Mutations at the interface of a nanobody with a P-II family nitrogen regulator

An aspartate on a helix, hydrogen-bonded to serines of the starting nanobody, marks the site on the target, a P-II family nitrogen regulator from an Omnitrophica bacterium. The site continues along that helix, through a loop and onto a strand. All structures and effects described here are computed, with each outcome decided by a prediction and none by experiment.

Target sequence: MLHATWRLVLETDLIALILRPEFLEGTIRLLDELDLPPYSISNVEGVGRQRGHTEIYRGGEYDIHTVPKIKVEVLVEDPIRRDEAVQKIANFVRTGRVGDGKIFIFHGQTMARCEGATT

Starting nanobody (VHH), numbered sequentially like the target and not by an antibody scheme: EVQLVESGGGVVQPGGSLRLSCAASGFSVSNSWMYWYRQAAGIERELIASILIDGETSYVDSVKGRFTISRDNSENTMYLQMNSLRAEDTGLYYCAKLNSEDPYYIDLATAYIYWGQGTLVTVSS

Computed backbone of the complex, before any changes:
Amino acid sequence: MLHATWRLVLETDLIALILRPEFLEGTIRLLDELDLPPYSISNVEGVGRQRGHTEIYRGGEYDIHTVPKIKVEVLVEDPIRRDEAVQKIANFVRTGRVGDGKIFIFHGQTMARCEGATT
Amino acid sequence: EVQLVESGGGVVQPGGSLRLSCAASGFSVSNSWMYWYRQAAGIERELIASILIDGETSYVDSVKGRFTISRDNSENTMYLQMNSLRAEDTGLYYCAKLNSEDPYYIDLATAYIYWGQGTLVTVSS
């Protein structure tokens, strides 16, 4: 019996932008100008510890280090367009204060089964 | 203090070659996202090549196969080797860095773009 054959279809990077919520609309506009529409947008809680900044509940029994953020994910095949987007978005959203967020790049591949491939 | 100083520009005939240098101080070129931009007269700066912390390089289509970005950690210098130069390659060439030293992410609180002063490349017959 024939084995399924897998073939690399696309090398694709995922840009994950963890942003202050107020920059969502402007970021979408920049991505649209770059022809890089977002793949997904989600609400997330950013987690971190900041010295001297602690939210306390119930008489100081708890530390809370989360801050509301927006996660915007973009798939991009062309590395130079990826790098241009990273630079432009970083410049747009940066305030210089703790909590501005982060940009991650993940290198990925898509795979497809090849129908009728000869072994 | 972060500084970027470009050099190596000049006048060259079409088909010729130049190597641009970007001497860095105040940071390590091996721990930075670094770029070459060019600016022709009357046009906005264009990103043409990048090198990431892990050494990944990328190029716009108009320079692929002709230009090579590289860095030398021992001299703390980034280079752009430009071959098969054309008249449309004429312009000011800037090196730039994104301020991030984490290999896994860019921290937006510190992600400032630092620019060099530029070096002029003129391709004319």

In the starting design, the binder's CDR2 and framework lie against the helix, where Ser50 and Ser58 bond to target Asp83 and Tyr37 bonds to target Gln87. CDR3 follows the strand and loop, forming backbone hydrogen bonds with target Ile103 and Gly101. Every mutation below is in the binder.

1. This mutant has glycine in place of Tyr59 in CDR2 and tryptophan in place of Leu108 in CDR3. Tyr59 only grazes target Ile80, whereas Leu108 nestles among target Ala90, Val93 and Asp100 through Ile103, its backbone bonded to that of Gly101. Computed binding falls sharply from the start, and no reliable complex is predicted. The indole ring may be too large for the leucine's niche, although the glycine could also loosen CDR2.

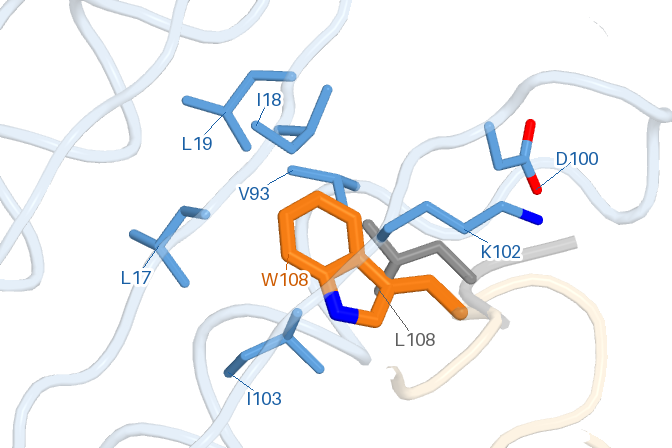
Tryptophan in place of Leu108, with the old side chain gray, the new one orange and target residues, including Val93, Lys102 and Ile103, blue. Only one of the repeated predictions is pictured each time, with dashes for its possible hydrogen bonds; the text follows the consensus of the predictions, so the two can differ.

2. Alanine is introduced in place of Tyr104, a CDR3 residue that brushes target Phe104 and Ile105. Predicted affinity is essentially unchanged, and the mutation is not kept. The alanine still lightly touches target Phe104, so the aromatic ring appears to contribute little here.

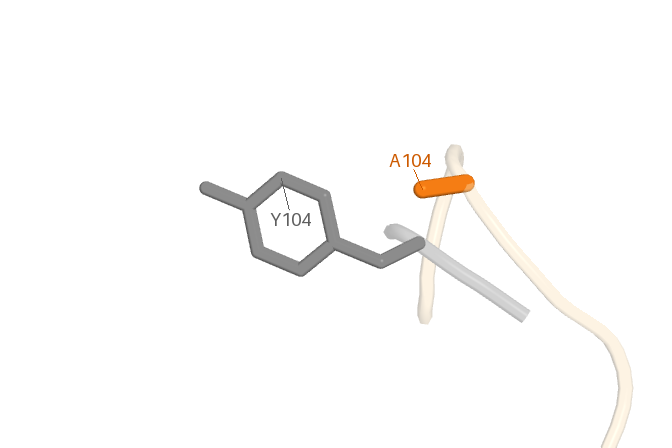
Alanine in place of Tyr104, with no target residue near enough to be drawn.

3. Tyrosine in place of Ser58 in CDR2 is paired with asparagine in place of Ala109 in CDR3. Besides bonding to target Asp83, Ser58 rests on target Pro79 and Ile80, while Ala109 skims the target loop between Arg94 and Gly101. The result is a large predicted loss, with no dependable placement of the binder. A tyrosine ring crowding the start of the helix is a plausible cause, but the two mutations are not separated.

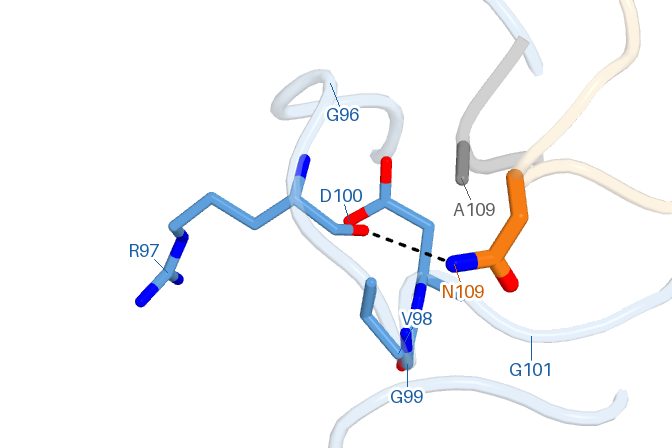
Asparagine in place of Ala109, beside target residues Gly96 through Gly101.

4. The sole mutation is glycine in place of Ala109, which lies lightly along the target loop. It is expected to reduce affinity. Glycine retains only faint contact with target Asp100 and Gly101, binder Leu108 stops packing against target Asp100, and binder Ser58 loses its bond to target Asp83. Removing the methyl group probably leaves CDR3 more flexible and with less surface to offer the loop.

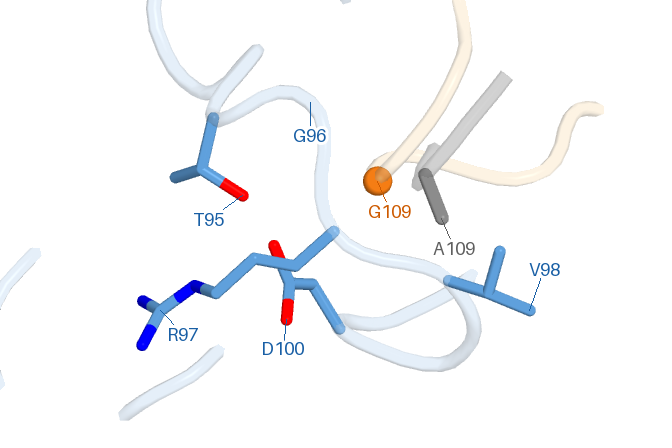
Glycine in place of Ala109, near target Gly96, Arg97, Val98 and Asp100.

5. This mutant carries alanine in place of Ser58, removing the hydroxyl that bonds to target Asp83, and glutamate in place of Ala109, at the fringe of the target loop. Computed binding goes up, making this the best design so far. Ala58 stays against target Pro79 and Ile80, while Glu109 reaches target Arg97 and Val98 and hydrogen-bonds to the backbone of Gly99. Elsewhere in the binder, Tyr104 gains a backbone bond with target Ile105, Ile106 meets target Val86, and Asp107 forms a salt bridge with target Lys102. A fuller hold on the loop may settle CDR3 along the strand, though either mutation could be responsible.

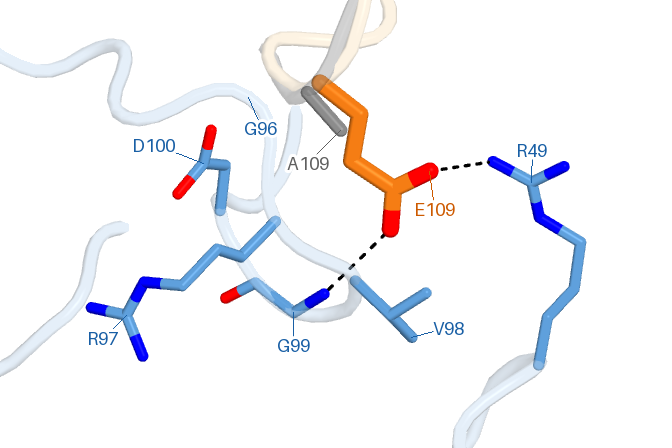
Glutamate in place of Ala109, with target Arg49 and Gly96 through Asp100.

6. Valine goes in place of Glu109, which contacts target Arg97, Val98 and Gly99. By the model, the mutant is about as likely to bind as the best design so far, and glutamate stays. Valine also lies against target Arg97 and Val98, with a backbone hydrogen bond to Arg94 instead of the bond to Gly99. This suggests that covering the loop matters more than carrying a negative charge.

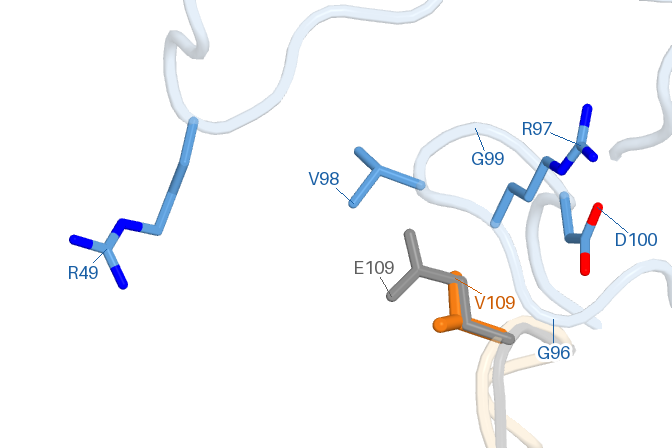
Valine in place of Glu109, facing target Arg97, Val98 and Gly99.

7. Serine in place of Ile106 accompanies tryptophan in place of Glu109, both in CDR3. The isoleucine touches target Val86 and pairs its backbone with target Ile103, and the glutamate holds the loop. Affinity is expected to drop greatly, and the model finds no convincing arrangement of the two proteins. Lost hydrophobic packing, excess bulk at the loop or both could explain this.

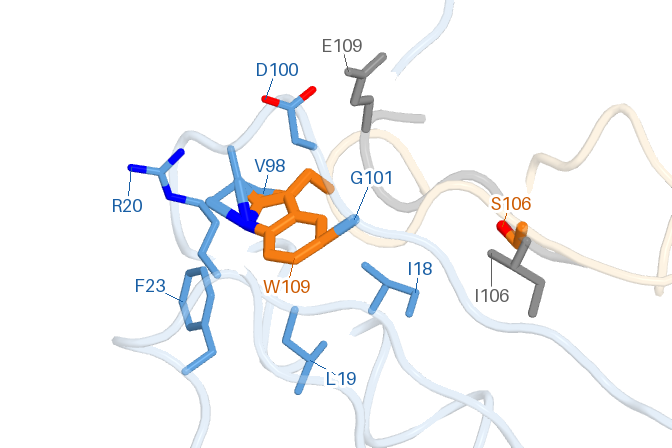
Tryptophan in place of Glu109 and serine in place of Ile106, with target residues including Ile18, Phe23, Val98 and Asp100.

8. Here CDR3 receives glycine in place of Tyr105, which lies on target Lys102 and Phe104, and arginine in place of Tyr112, which lies on target Arg94. Computed binding holds roughly level, and neither mutation is carried forward. Gly105 scarcely reaches the strand, and Arg112 brings a like charge near target Arg94. The backbone bond of binder Tyr104 and the salt bridge of binder Asp107 disappear, but binder Asp102 now pairs with target Lys102, which may offset the losses.

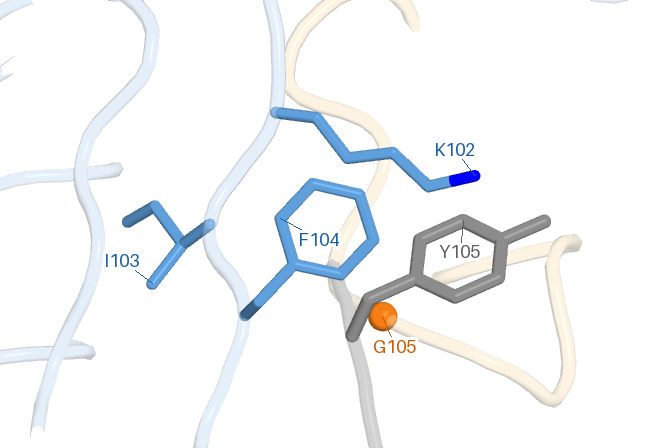
Glycine in place of Tyr105, alongside target Lys102, Ile103 and Phe104.

9. Aspartate in place of Ser50, the CDR2 hydrogen-bond partner of target Asp83, is combined with phenylalanine in place of Tyr112, next to target Arg94. There is a predicted loss. Phe112 preserves the packing, but Asp50 sets a negative charge against target Asp83, and binder Glu56 loses its salt bridge with target Arg82. Repulsion between the carboxylates seems the likelier cause, although it is not tested alone.

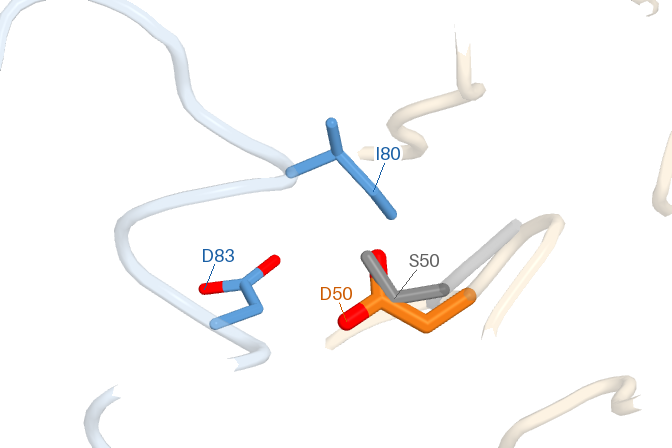
Aspartate in place of Ser50, next to target Ile80 and Asp83.

10. The mutations are serine in place of Ala58, on target Pro79 and Ile80, and proline in place of Tyr112, on target Arg94. The mutant is far less likely to bind, by the model. Ser58 keeps the packing without regaining its bond to target Asp83, and Pro112 contacts target Ala90 instead of Arg94. Binder Tyr35 takes over from Ser50 in packing against target Asp83, and binder Ile106 leaves target Val86. Proline may distort the CDR3 backbone, while the serine may undo part of the earlier gain.

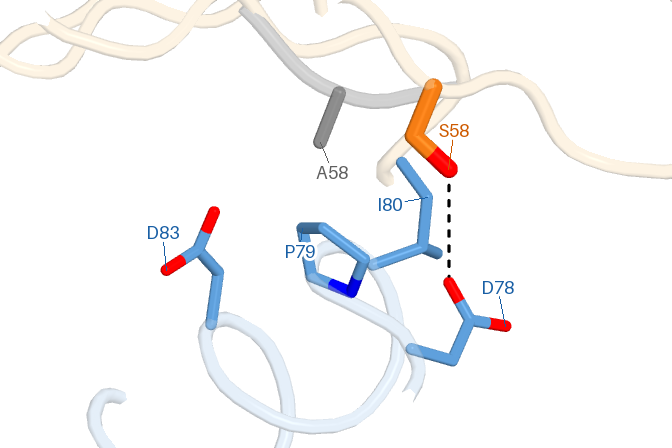
Serine in place of Ala58, with target Asp78, Pro79, Ile80 and Asp83.

11. Phenylalanine in place of Leu52 in CDR2 comes with isoleucine in place of Leu98 in CDR3. Leu52 has marginal contact with target Arg82 and Asp83, and Leu98 with target Val86 and Ala90. Computed binding goes down. Phe52 merely brushes target Arg82, Ile98 has no lasting contact, and binder Ile106 parts from target Val86. However, binder Trp33 gains contact with target Asp83, and binder Leu108 and Glu109 gain backbone bonds to target Arg94, so the contacts do not clearly explain the loss.

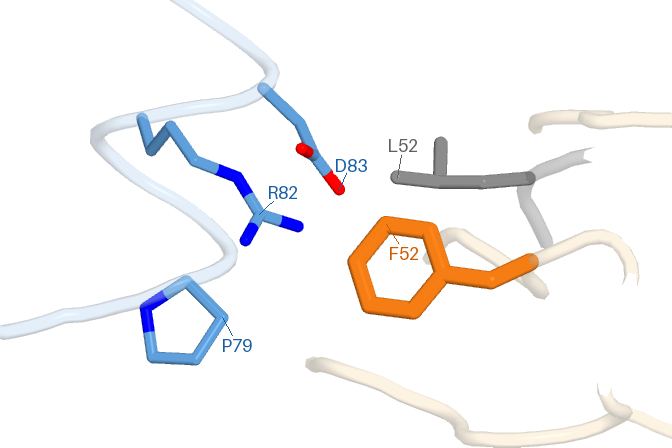
Phenylalanine in place of Leu52, near target Pro79, Arg82 and Asp83.

12. This mutant has tyrosine in place of Leu108, in the niche between target Val93 and Ile103, and tryptophan in place of Ala111, a CDR3 residue just touching target Ala90 and Arg94. A large predicted loss follows, and no trustworthy complex emerges. As in mutant 1, an aromatic ring at position 108 may not fit, but a second mutation again clouds the cause.

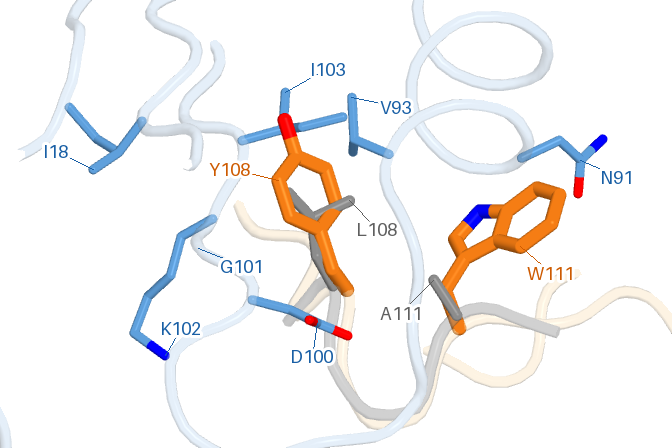
Tyrosine in place of Leu108 and tryptophan in place of Ala111, with target residues including Asn91, Val93 and Ile103.

13. Valine is placed alone in place of Ala58, whose methyl group meets target Pro79 and Ile80. The mutation is expected to reduce affinity severely, and the binder no longer docks with any certainty. The surfaces probably approach too closely here for a branched side chain, which would also fit the result with tyrosine in mutant 3.

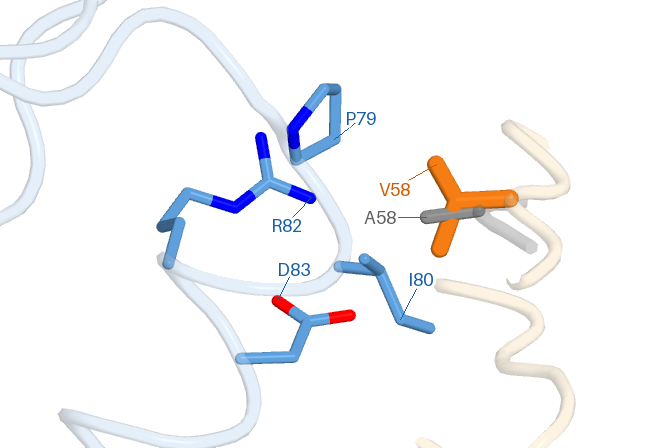
Valine in place of Ala58, beside target Pro79, Ile80, Arg82 and Asp83.

14. Methionine in place of Glu56 in CDR2 is joined by asparagine in place of Glu109. Glu56 forms a salt bridge with target Arg82, though it also sits near the like-charged target Asp13, and Glu109 covers target Arg97 and Val98. The model makes this mutant less likely to bind. Met56 has no persistent contact, and binder Ile106 loses target Val86. Asn109 keeps target Val98 and bonds to the backbone of Asp100, but no longer lies against Arg97. Weaker engagement of either target arginine could contribute.

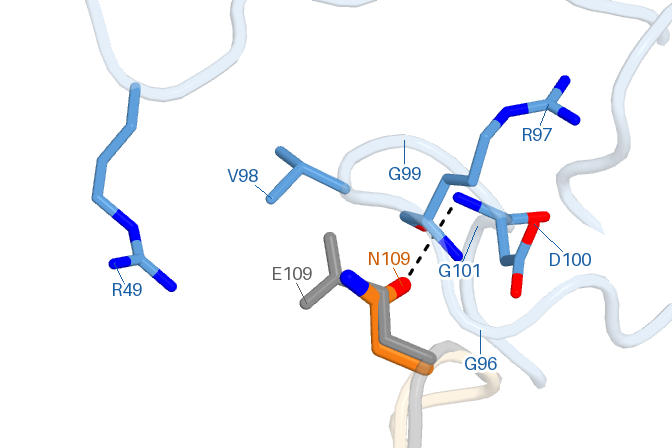
Asparagine in place of Glu109, with target Arg49 and Gly96 through Gly101.

15. CDR3 takes aspartate in place of Leu108, in its niche by target Val93 and Ile103, and arginine in place of Ile113, which leans on target Gln87. Computed binding drops steeply, leaving no reliable model of the complex. Burying a carboxylate among nonpolar side chains is usually costly, and the long arginine may add to the difficulty.

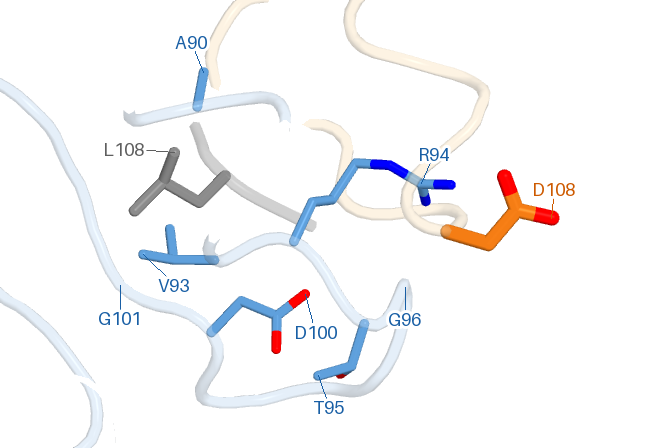
Aspartate in place of Leu108, overlaid on the earlier design's pose, with target residues including Ala90, Val93, Arg94 and Asp100.

16. The only mutation is isoleucine in place of Leu108, whose contacts span target Ala90, Val93 and Asp100 through Ile103. It is expected to enhance affinity, and the mutant becomes the best design so far. Ile108 trades target Ala90 for Arg94 and keeps the rest, including the backbone bond to Gly101, while binder Glu109 now also reaches target Gly96. Since size and hydrophobicity hardly change, branching closer to the backbone probably suits the shape of the niche better.

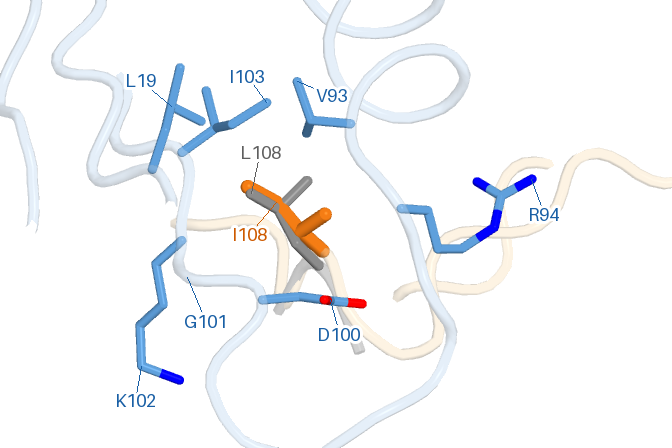
Isoleucine in place of Leu108, among target Val93, Arg94, Gly101 and Ile103.

17. Serine in place of Asp102 is paired with threonine in place of Ile113, both in CDR3. Asp102 has no consistent target contact, and Ile113 rests against target Gln87. The outcome is a predicted gain, and both mutations enter the best design so far. Ser102 likewise makes no steady contact, whereas Thr113 keeps the packing and adds a hydrogen bond to target Gln87. Binder Trp33 gains target Val86, binder Leu52 gains target Asp83, and a backbone bond to target Arg94 passes from binder Ala111 to Glu109. A hydroxyl is a natural partner for the glutamine amide, but an indirect effect of Ser102 cannot be excluded.

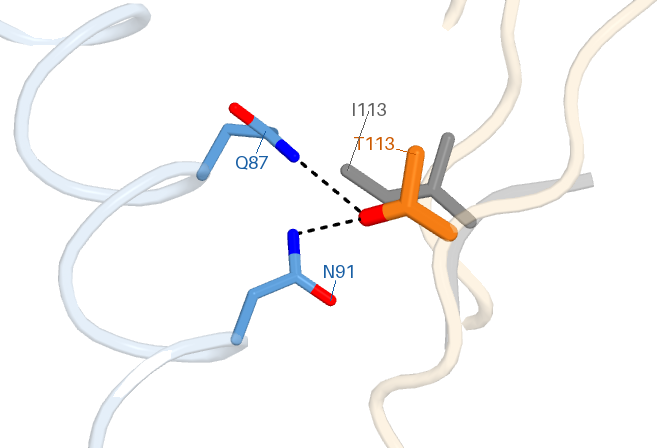
Threonine in place of Ile113, with target Gln87 and Asn91.

18. This mutant has aspartate in place of Ala111, which grazes target Ala90 and Arg94, and arginine in place of Tyr112, which now both lies against and hydrogen-bonds to target Arg94. Predicted affinity is much reduced. Asp111 makes a backbone bond to target Arg94, but Arg112 puts a positive charge beside it. Binder Trp33, Leu52 and Glu109 lose the contacts gained in mutant 17, although others form, including binder Tyr35 against target Asp83. Because Arg112 is tolerated in mutant 8, repulsion alone is an incomplete explanation, and the aspartate or the changed background probably matters.

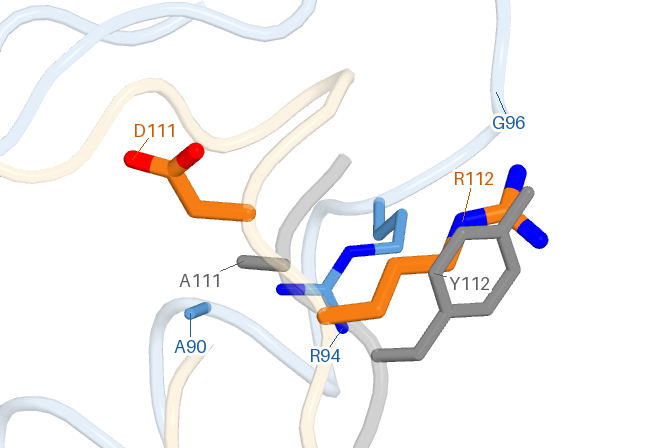
Arginine in place of Tyr112 and aspartate in place of Ala111, near target Ala90, Arg94 and Gly96.

The best design overall is mutant 17, whose computed binding is far above that of the start. It differs from the starting nanobody by Ala58, Ser102, Ile108, Glu109 and Thr113, and its interface is predicted with confidence.

Final sequence: EVQLVESGGGVVQPGGSLRLSCAASGFSVSNSWMYWYRQAAGIERELIASILIDGETAYVDSVKGRFTISRDNSENTMYLQMNSLRAEDTGLYYCAKLNSESPYYIDIETAYTYWGQGTLVTVSS

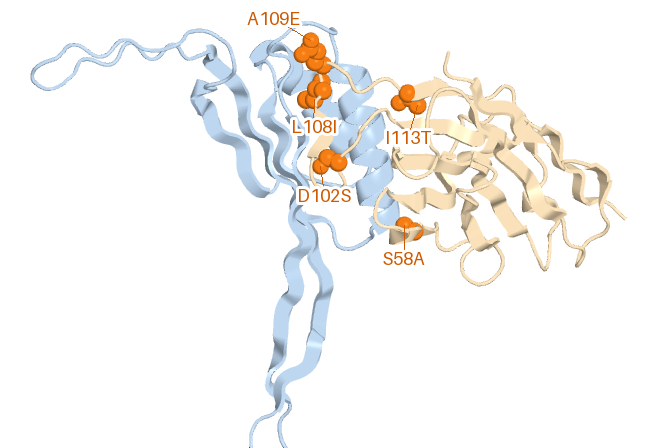
The whole final complex, with the target pale blue, the binder pale orange and side chains that differ from the start as orange spheres.

The predictions favor a binder that holds the target's strand, loop and helix together. Along the strand and its approach, binder positions 104, 106 and 108 supply backbone hydrogen bonds, and the ring at 104 appears dispensable. Position 108 calls for a medium-sized aliphatic side chain, with isoleucine preferred to leucine. Position 109 does well with a side chain that covers target Arg97 and Val98, either glutamate or valine, and poorly with glycine.

On the helix, the favored binder has a very small residue such as alanine at 58, a neutral hydrogen-bond donor at 50 for target Asp83, and an acid at 56 for target Arg82. Binder Tyr37 and Thr113 offer hydroxyls to target Gln87, and Tyr112 covers target Arg94. Binder Trp33, Leu47 and Val60 add packing, though they, like Tyr37, are never varied. The clearest thing to avoid is added bulk at 58. On the weaker evidence of paired mutations, the predictions also disfavor aromatic or acidic residues at 108, an acid at 50 or 111, serine at 106, tryptophan at 109 or 111, proline at 112 and arginine at 113.